A nanobody against 7,8-dihydroneopterin aldolase

The starting design is a 113-residue nanobody that rests all three CDR loops against a largely helical surface of its target, 7,8-dihydroneopterin aldolase from Gammaproteobacteria. Every structure and binding outcome here comes from computation, not measurement. Numbering is sequential along each chain rather than by an antibody scheme.

Target sequence: MDCVFIEGLEVEAIIGVLDWERTVEQRLLVDLDLGWDNRRPATSGALEDALDYAAVAGVARDCLREGRFHLLETAAEELASVLNERFGVTYRRIVLRKPGAVPGTKSVGVTIVRGGEA

Starting nanobody: QVQLVESGGGLVQPGRSLRLSCAASGYTFSKRAMAWYRQAPGKQRELVASIFSSGNTNYADSVKGRFTISRDNGKNTVYLQMNSLKPEDTAVYYCNVRFDDYWGQGTQVTVSS

Computed backbone of the complex, before any changes:
């Protein structure tokens, strides 16, 4: 499946359920794999046929910053909905990581995959 | 198609309250953040309040403590309770699906003695 991807998008956000987490921004790393027929823009040469990955990155950053989510699962799910509805992307693989959130780990996080959702 | 219909605007005296409503359809309301924006004559449209699917809310500094955004997912409706209204709150208030270009037609709020 053809995809457009974003790898390693850094977002400073309030995330988590602990009292200190509600007042201190943490760094999130975001990976996105978004289904897109790249043959269309390759053939047409038209920018409007391509998925605007700069816009995707901006929307993802703003959603995660503004949402002040308690759970990564909730954050990922709302982001998945936004990407589907705003950009018309059906297949979405979203990885959200909290680097260093658990001592002794490189990161912890969630992965969700949504595809074929109407 | 997405439809957003605002209601509840009007003319009120300073210090009074109004409650705005926005009925939404054409998308999965419960999964999307919703927002109220306002635009006064000669000014840029500004974000007033937003509410995410999680229930988390954000407010502009100028309205904190006076305005409350809420939602009813059973009725696909978002609300803005506006207390202690001031003349500077006079504006057209717009409902918006946050991070998207879906807007209502707006409802006028005028705060004047």
């Amino acid at each position: 499946m053809d995809c457009v991807f974003i790898e390693g998008l850094e977002v400073e956000a309030i995330i988590g359920v602990l009292d200190w987490e509600r007042t201190v921004e943490q760094r999130l790393l975001v990976d996105l794999d978004l289904g897109w027929d790249n043959r269309r823009p390759a053939t047409s040469g038209a920018l409007e046929d391509a998925l605007d990955y700069a816009a995707v990155a901006g929307v993802a950053r703003d959603c995660l910053r503004e949402g002040r989510f308690h759970l990564l699962e909730t954050a990922a799910e709302e982001l998945a909905s936004v990407l589907n509805e705003r950009f018309g992307v059906t297949y979405r693989r979203i990885v959200l990581r909290k680097p260093g959130a658990v001592p002794g780990t490189k990161s912890v996080g969630v992965t969700i995959v949504r595809g074929g959702e109407a | 198609q997405v439809q957003l219909v605002e209601s509840g605007g009007g003319l009120v005296q300073p210090g009074r309250s109004l409650r705005l409503s926005c009925a939404a359809s054409g998308y999965t309301f419960s999964k999307r953040a919703m927002a109220w924006y306002r635009q006064a004559p000669g000014k840029q449209r500004e974000l007033v309040a937003s509410i995410f699917s999680s229930g988390n809310t954000n407010y502009a500094d100028s309205v904190k403590g006076r305005f409350t955004i809420s939602r009813d997912n059973g009725k696909n409706t978002v609300y803005l309770q506006m207390n202690s209204l001031k003349p500077e709150d006079t504006a057209v208030y717009y409902c918006n699906v946050r991070f998207d270009d879906y807007w209502g037609q707006g409802t006028q709020v005028t705060v004047s003695s």

In CDR1, Lys31 and Arg32 form salt bridges with the target's Glu77 and Glu85, respectively. In CDR2, Phe52 lies across target residues from Cys63 to Glu78, and Ser53 hydrogen-bonds to Glu78. In CDR3, Arg98 pairs with the target's Glu66, Phe99 covers a patch including Val59, Cys63 and Val82, and Asp100 rests against Arg86.

Each design edits the parent, the best nanobody so far, and is compared with it. The parent stays the same unless a replacement is stated.

1. What happens when alanine 33 goes to lysine and phenylalanine 99 to histidine? The pair is predicted to impair binding severely. In the parent, the Ala33 backbone hydrogen-bonds to the target's Glu78, and Phe99 covers the partly hydrophobic patch around Val59. The variant cannot be placed reliably. Crowding by lysine or a more polar ring could be responsible, but the edits cannot be separated.

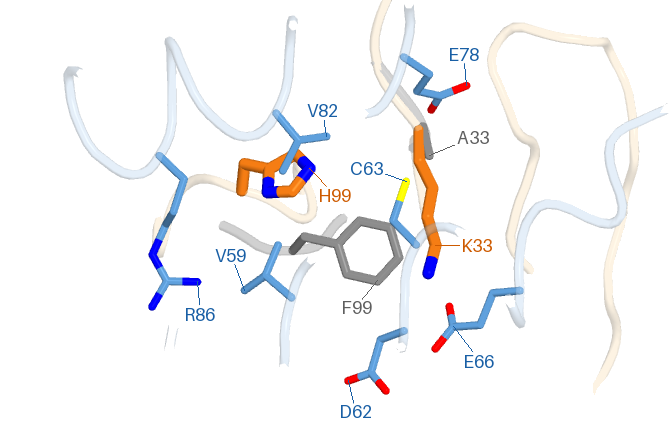
Alanine 33 to lysine and phenylalanine 99 to histidine, overlaid on the parent's pose near target Val59, Glu66 and Glu78, with old side chains gray, new ones orange and target residues blue. The close-ups each come from a single predicted structure, whose polar contacts are dashed; the text follows the consensus of the predictions, so the two can differ.

2. How does serine 53 to asparagine fare in CDR2? Predicted affinity rises sharply, and this design becomes the parent. Asn53 keeps serine's hydrogen bonds to the target's Glu78 and adds one to Ser81, probably thanks to its longer reach. CDR1 also gains hydrogen bonds, from Thr28 to the target's Glu85 and from Lys31 to Ser81 and Asn84.

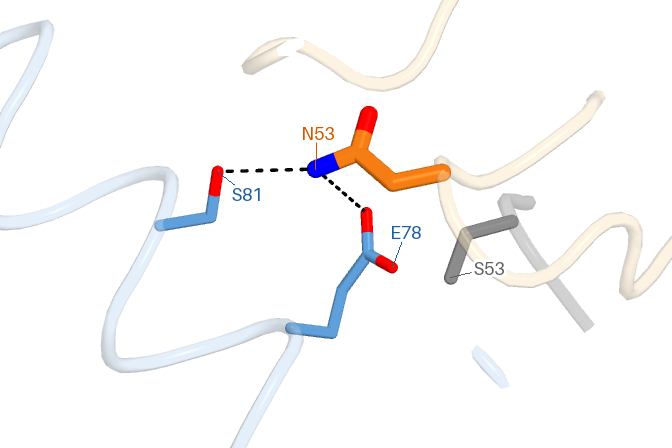
Serine 53 to asparagine, beside target Glu78 and Ser81.

3. What follows from reversing a CDR3 charge, aspartate 100 to arginine? The predicted effect is strongly negative. Asp100 forms a salt bridge with the target's Arg86 in the parent. Arg100 pairs with Glu78 and Glu85 instead, but the nanobody shifts and loses CDR1 contacts at Tyr27, Thr28 and Lys31. The new salt bridges apparently do not repay that disruption.

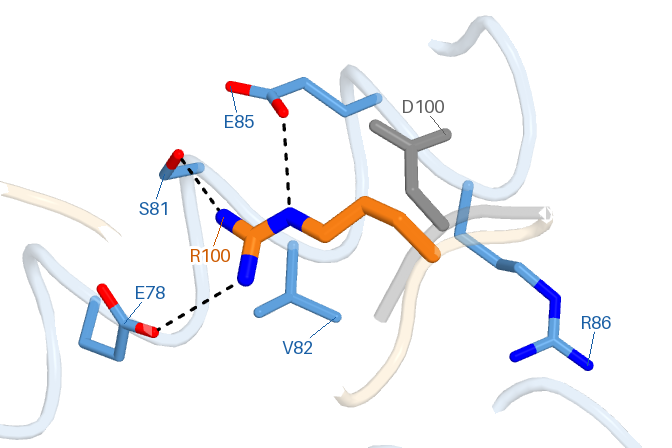
Aspartate 100 to arginine, with the parent overlaid on the new pose, near target Glu78, Glu85 and Arg86.

4. In CDR1, what does arginine 32 to tyrosine do? It is predicted to destabilize the complex greatly. Arg32 lies against the target's Val82 and pairs with Glu85, though it also sits near the like-charged Arg86. Tyrosine removes the repulsion and the salt bridge together, and no dependable binding mode emerges, suggesting that the attraction matters more.

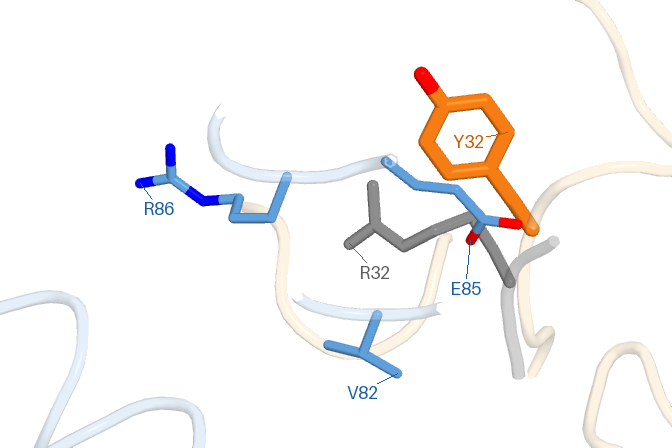
Arginine 32 to tyrosine, near target Val82, Glu85 and Arg86.

5. What is the effect of arginine 98 to phenylalanine? This CDR3 edit is predicted to be very damaging. Arg98 forms a salt bridge with the target's Glu66, which an uncharged ring cannot reproduce. The variant's placement is uncertain, so the lost charge pair is a likely cause rather than a demonstrated one.

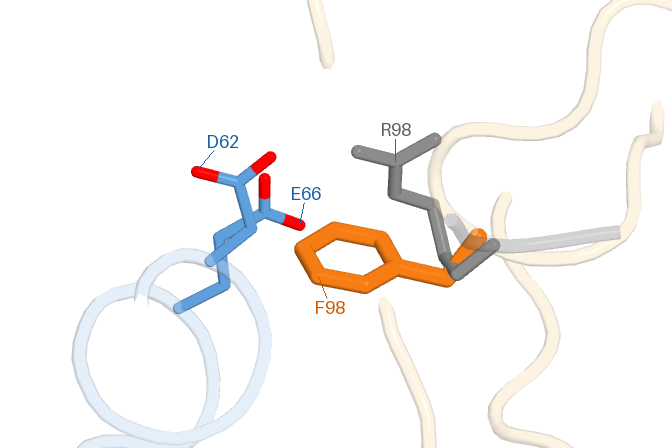
Arginine 98 to phenylalanine, overlaid on the parent's pose near target Asp62 and Glu66.

6. Next door, how does phenylalanine 99 to leucine compare? Predicted affinity falls steeply. Phe99 spreads over the target's Val59, Asp62, Cys63 and Glu66, while the leucine variant finds no convincing position. Hydrophobicity alone seems insufficient here, and the patch may need the broad face of a six-membered aromatic ring.

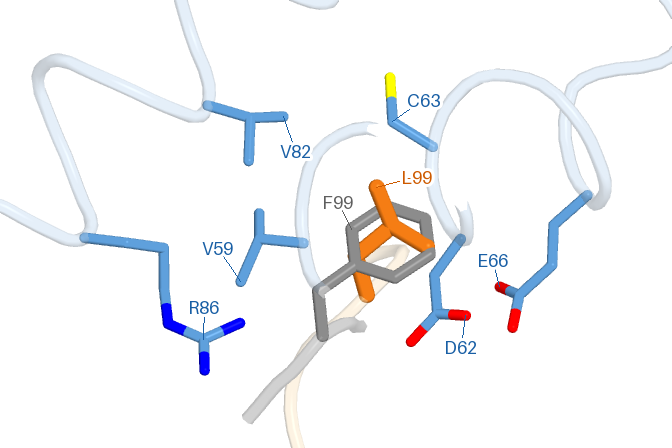
Phenylalanine 99 to leucine, near target Val59, Asp62, Cys63 and Glu66.

7. What comes of lysine 31 to leucine? The edit is predicted to impair binding greatly. Lys31 hydrogen-bonds to the target's Ser81 and Asn84 and leans on Glu85, whereas Leu31 only grazes Glu78 and Ser81. The nanobody's Tyr27 and Thr28 also lose their hold on Glu85, so the long, polar lysine probably helps seat the whole loop.

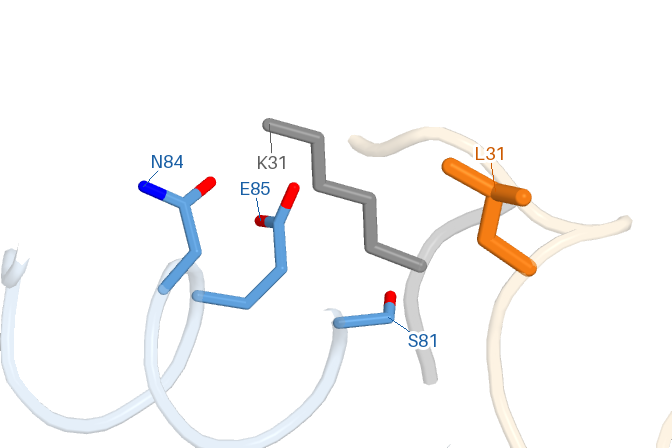
Lysine 31 to leucine, beside target Ser81, Asn84 and Glu85.

8. How does a modest enlargement, alanine 33 to valine, turn out? The predicted effect is negative. Ala33 only brushes the target's Glu78 in this parent, and valine adds just a light touch on Val82. Some contacts appear in CDR2, but Tyr27 and Thr28 let go of the target's Glu85, and Lys31 of Asn84. The extra bulk may nudge CDR1 away from the helix.

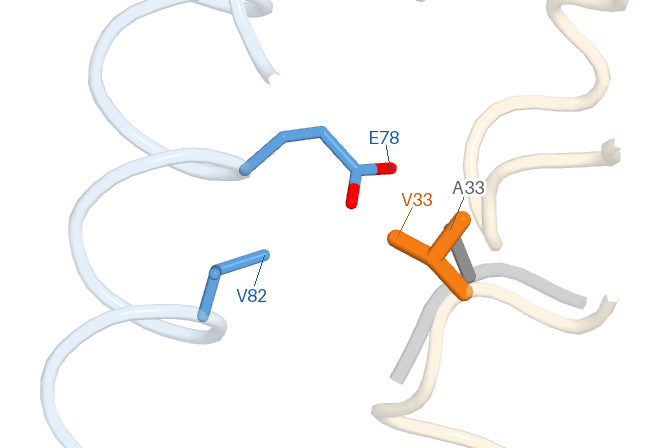
Alanine 33 to valine, near target Glu78 and Val82.

9. What does asparagine 58 to aspartate do in CDR2? It is predicted to destabilize the complex severely. Asn58 hydrogen-bonds to the backbone of the target's Glu66 and lies against Arg68, but the variant has no trustworthy placement. Aspartate has a similar shape, yet it cannot donate a hydrogen bond to a backbone carbonyl and brings negative charge near Glu66, either of which could explain the result.

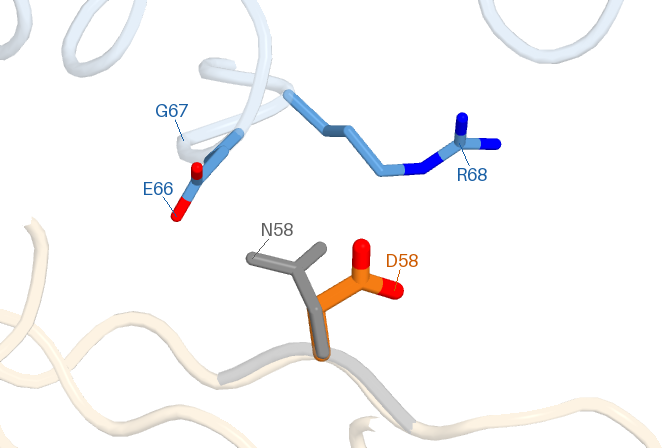
Asparagine 58 to aspartate, overlaid on the parent's pose near target Glu66, Gly67 and Arg68.

10. And arginine 98 to aspartate? Predicted affinity drops a long way. The salt bridge partner of the target's Glu66 becomes a like charge, and the model cannot settle on an arrangement. Together with the phenylalanine in design 5, this suggests a need for positive charge at position 98.

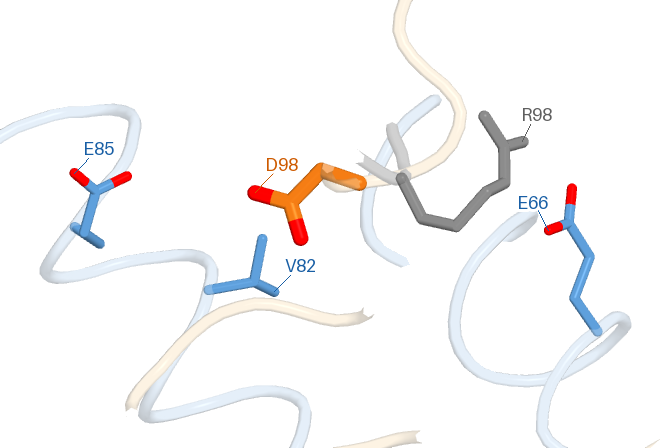
Arginine 98 to aspartate, overlaid on the parent's pose near target Glu66, Val82 and Glu85.

11. What happens with a larger ring in CDR1, tyrosine 27 to tryptophan? The change is predicted to be highly damaging. Tyr27 rests against the target's Glu85, but Trp27 hardly meets it. Thr28 loses its hydrogen bond to Glu85, and Lys31 loses contact with Asn84 and Glu85. Although Phe99 regains the target's Val82, the bulkier ring appears to unseat CDR1.

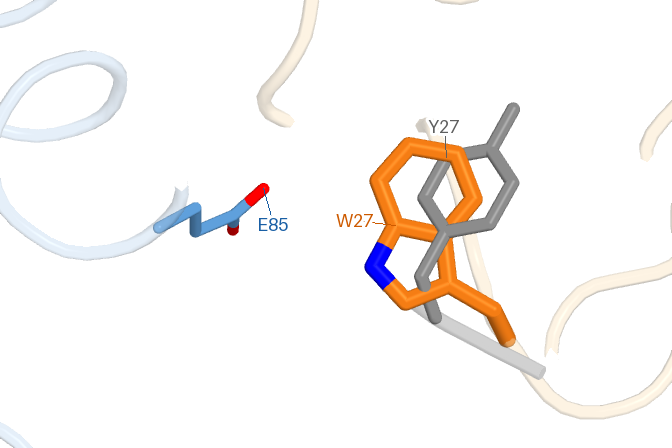
Tyrosine 27 to tryptophan, with the parent overlaid on the new pose, beside target Glu85.

12. How does asparagine 53 to lysine fare beside the target's acidic residues? It is predicted to impair binding. Lys53 keeps the backbone hydrogen bond to the target's Glu78 and a bond to Ser81, but loses asparagine's side-chain bond to Glu78 and forms no salt bridge. CDR1 gives up contacts with the target's Asn84 and Glu85, so the long chain may be an awkward fit.

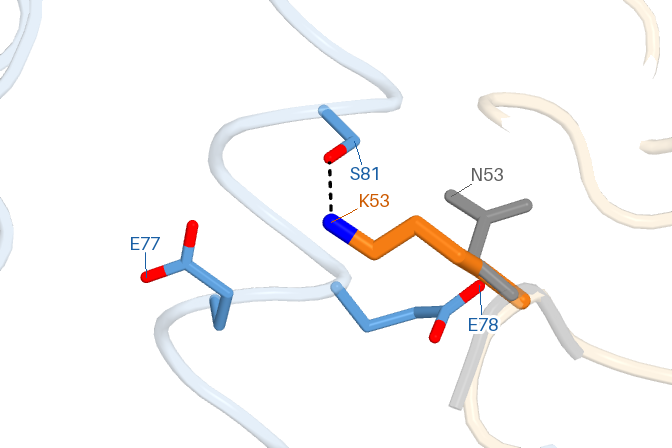
Asparagine 53 to lysine, near target Glu77, Glu78 and Ser81.

13. One position along, what does serine 54 to asparagine do? The predicted effect is heavily negative. Ser54 hydrogen-bonds to the target's Glu78 through its backbone, and the variant cannot be positioned with confidence. Asparagine could in principle keep that bond, so the contacts do not explain the result.

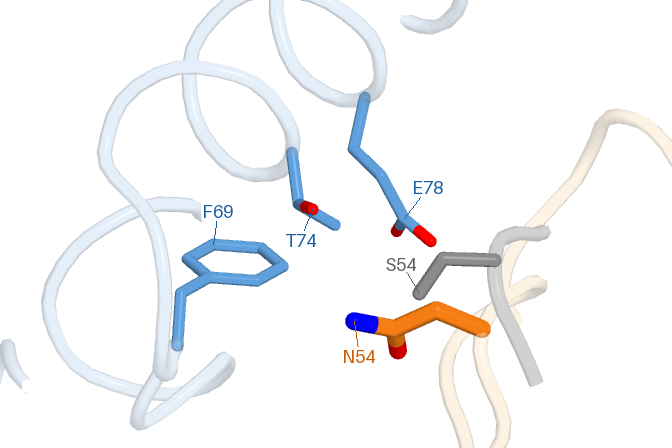
Serine 54 to asparagine, near target Phe69, Thr74 and Glu78.

14. What results from combining serine 54 to valine with phenylalanine 99 to tyrosine? The pair is predicted to improve binding, and this design becomes the parent. Val54 keeps the backbone bond to the target's Glu78 and nestles against Thr74, Glu77 and Glu78. Tyr99 covers phenylalanine's patch plus Val82, though its backbone bond to the target's Arg86 disappears. Closer packing at either site could account for the gain, and neither edit is tested alone.

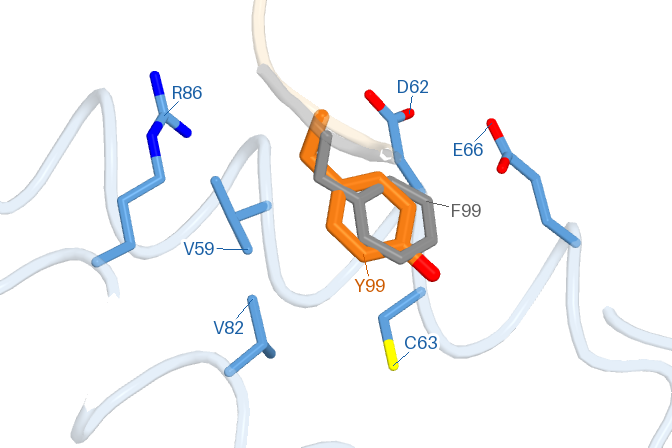
Phenylalanine 99 to tyrosine, among target Val59, Asp62, Cys63, Glu66, Val82 and Arg86.

15. What is the effect of asparagine 53 to histidine? It is predicted to be advantageous, and the new parent carries His53, Val54 and Tyr99. By this stage Asn53 offers only its backbone bond to the target's Glu78. Histidine keeps that and sets its ring against Ser81. This compact contact may outweigh what the nanobody's Asn56 loses with the target's Gly67 and Phe69.

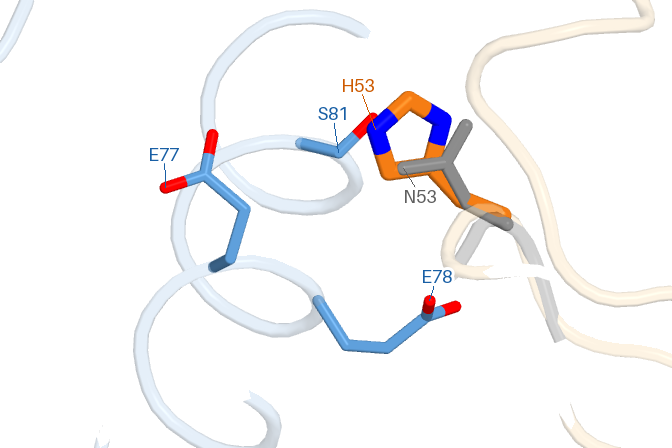
Asparagine 53 to histidine, near target Glu77, Glu78 and Ser81.

16. In this setting, how does histidine 53 to lysine compare? Predicted affinity falls sharply. The ring lying against the target's Ser81 is gone, and no reliable complex is modelled. Lysine has now trailed both asparagine and histidine, suggesting that a compact polar group suits this site better than a long charged one.

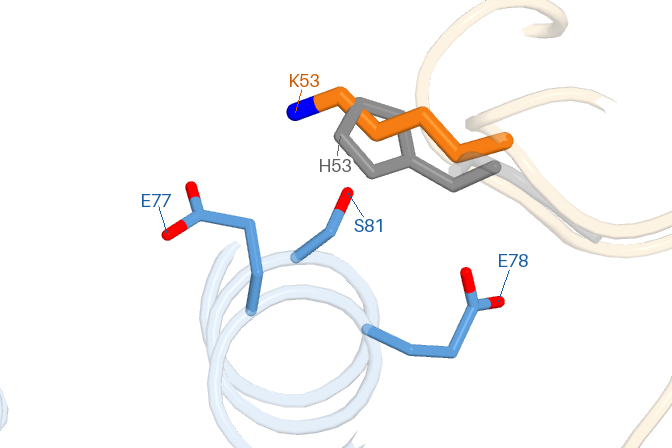
Histidine 53 to lysine, overlaid on the parent's pose near target Glu77, Glu78 and Ser81.

17. What comes of arginine 32 to proline? It is predicted to destabilize the complex markedly. Arg32 lies along the target's Val82, Glu85 and Arg86 and pairs with Glu85, whereas proline only skims Glu85. Thr28 and Lys31 lose backbone bonds to the target, despite new hydrogen bonds at Tyr99. As with tyrosine, the missing salt bridge is a plausible cause, and proline may also distort the loop.

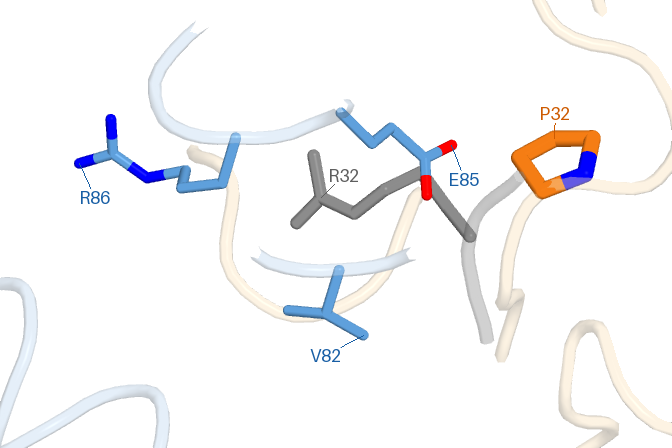
Arginine 32 to proline, near target Val82, Glu85 and Arg86.

18. How does alanine 33 to leucine turn out? The edit is predicted to be very damaging. Where alanine lightly touches the target's Glu78, leucine presses against Val82, and the nanobody shifts. Phe52 and Asn56 gain contacts, but Tyr27 and Thr28 lose the target's Glu85. Every larger residue tried here, alone or paired, does worse, which points to limited room.

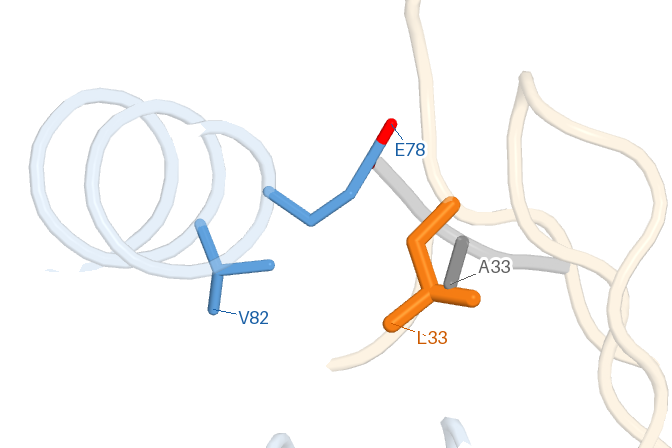
Alanine 33 to leucine, near target Glu78 and Val82.

The best nanobody overall is design 15, which carries serine 53 to histidine, serine 54 to valine and phenylalanine 99 to tyrosine. Its interface is modelled with confidence, and its predicted binding is far better than that of the starting design.

Final nanobody: QVQLVESGGGLVQPGRSLRLSCAASGYTFSKRAMAWYRQAPGKQRELVASIFHVGNTNYADSVKGRFTISRDNGKNTVYLQMNSLKPEDTAVYYCNVRYDDYWGQGTQVTVSS

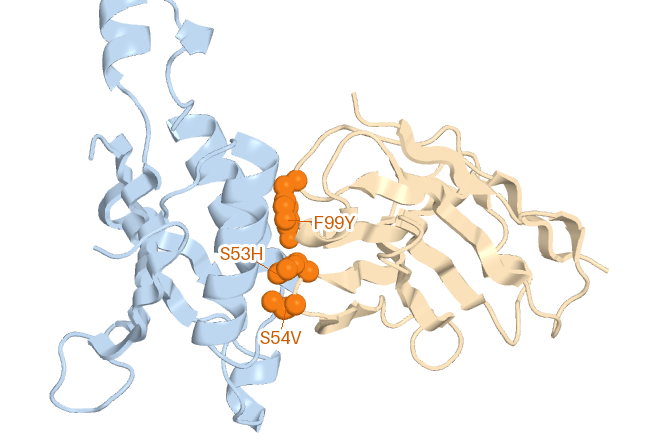
The final complex, with the target pale blue, the nanobody pale orange and the side chains that differ from the start as orange spheres.

The predictions favor a binder that keeps CDR1 seated against the target's Ser81, Asn84 and Glu85, using Tyr27, Thr28, a long polar Lys31 and a positive Arg32, with a small alanine at 33. In CDR2, Phe52 spans the target's Glu66, Gly67 and Glu78, and the backbone at 53 and 54 holds Glu78. A compact polar side chain, preferably histidine, is favored at 53, and a hydrogen-bond donor at 58. In CDR3, Arg98 complements the target's Glu66, Asp100 complements Arg86, and a six-membered aromatic ring at 99 covers the patch around Val59. Val54 and Tyr99 are supported only as a pair.

The predictions disfavor removing or reversing those charges, adding bulk at 27 or 33, and placing leucine at 31 or 99, lysine at 53, asparagine at 54 or aspartate at 58. Although this surface is acidic, added positive charge does not help where it is tried, and new contacts that cost CDR1 its hold on the target's Glu85 consistently accompany weaker predicted binding.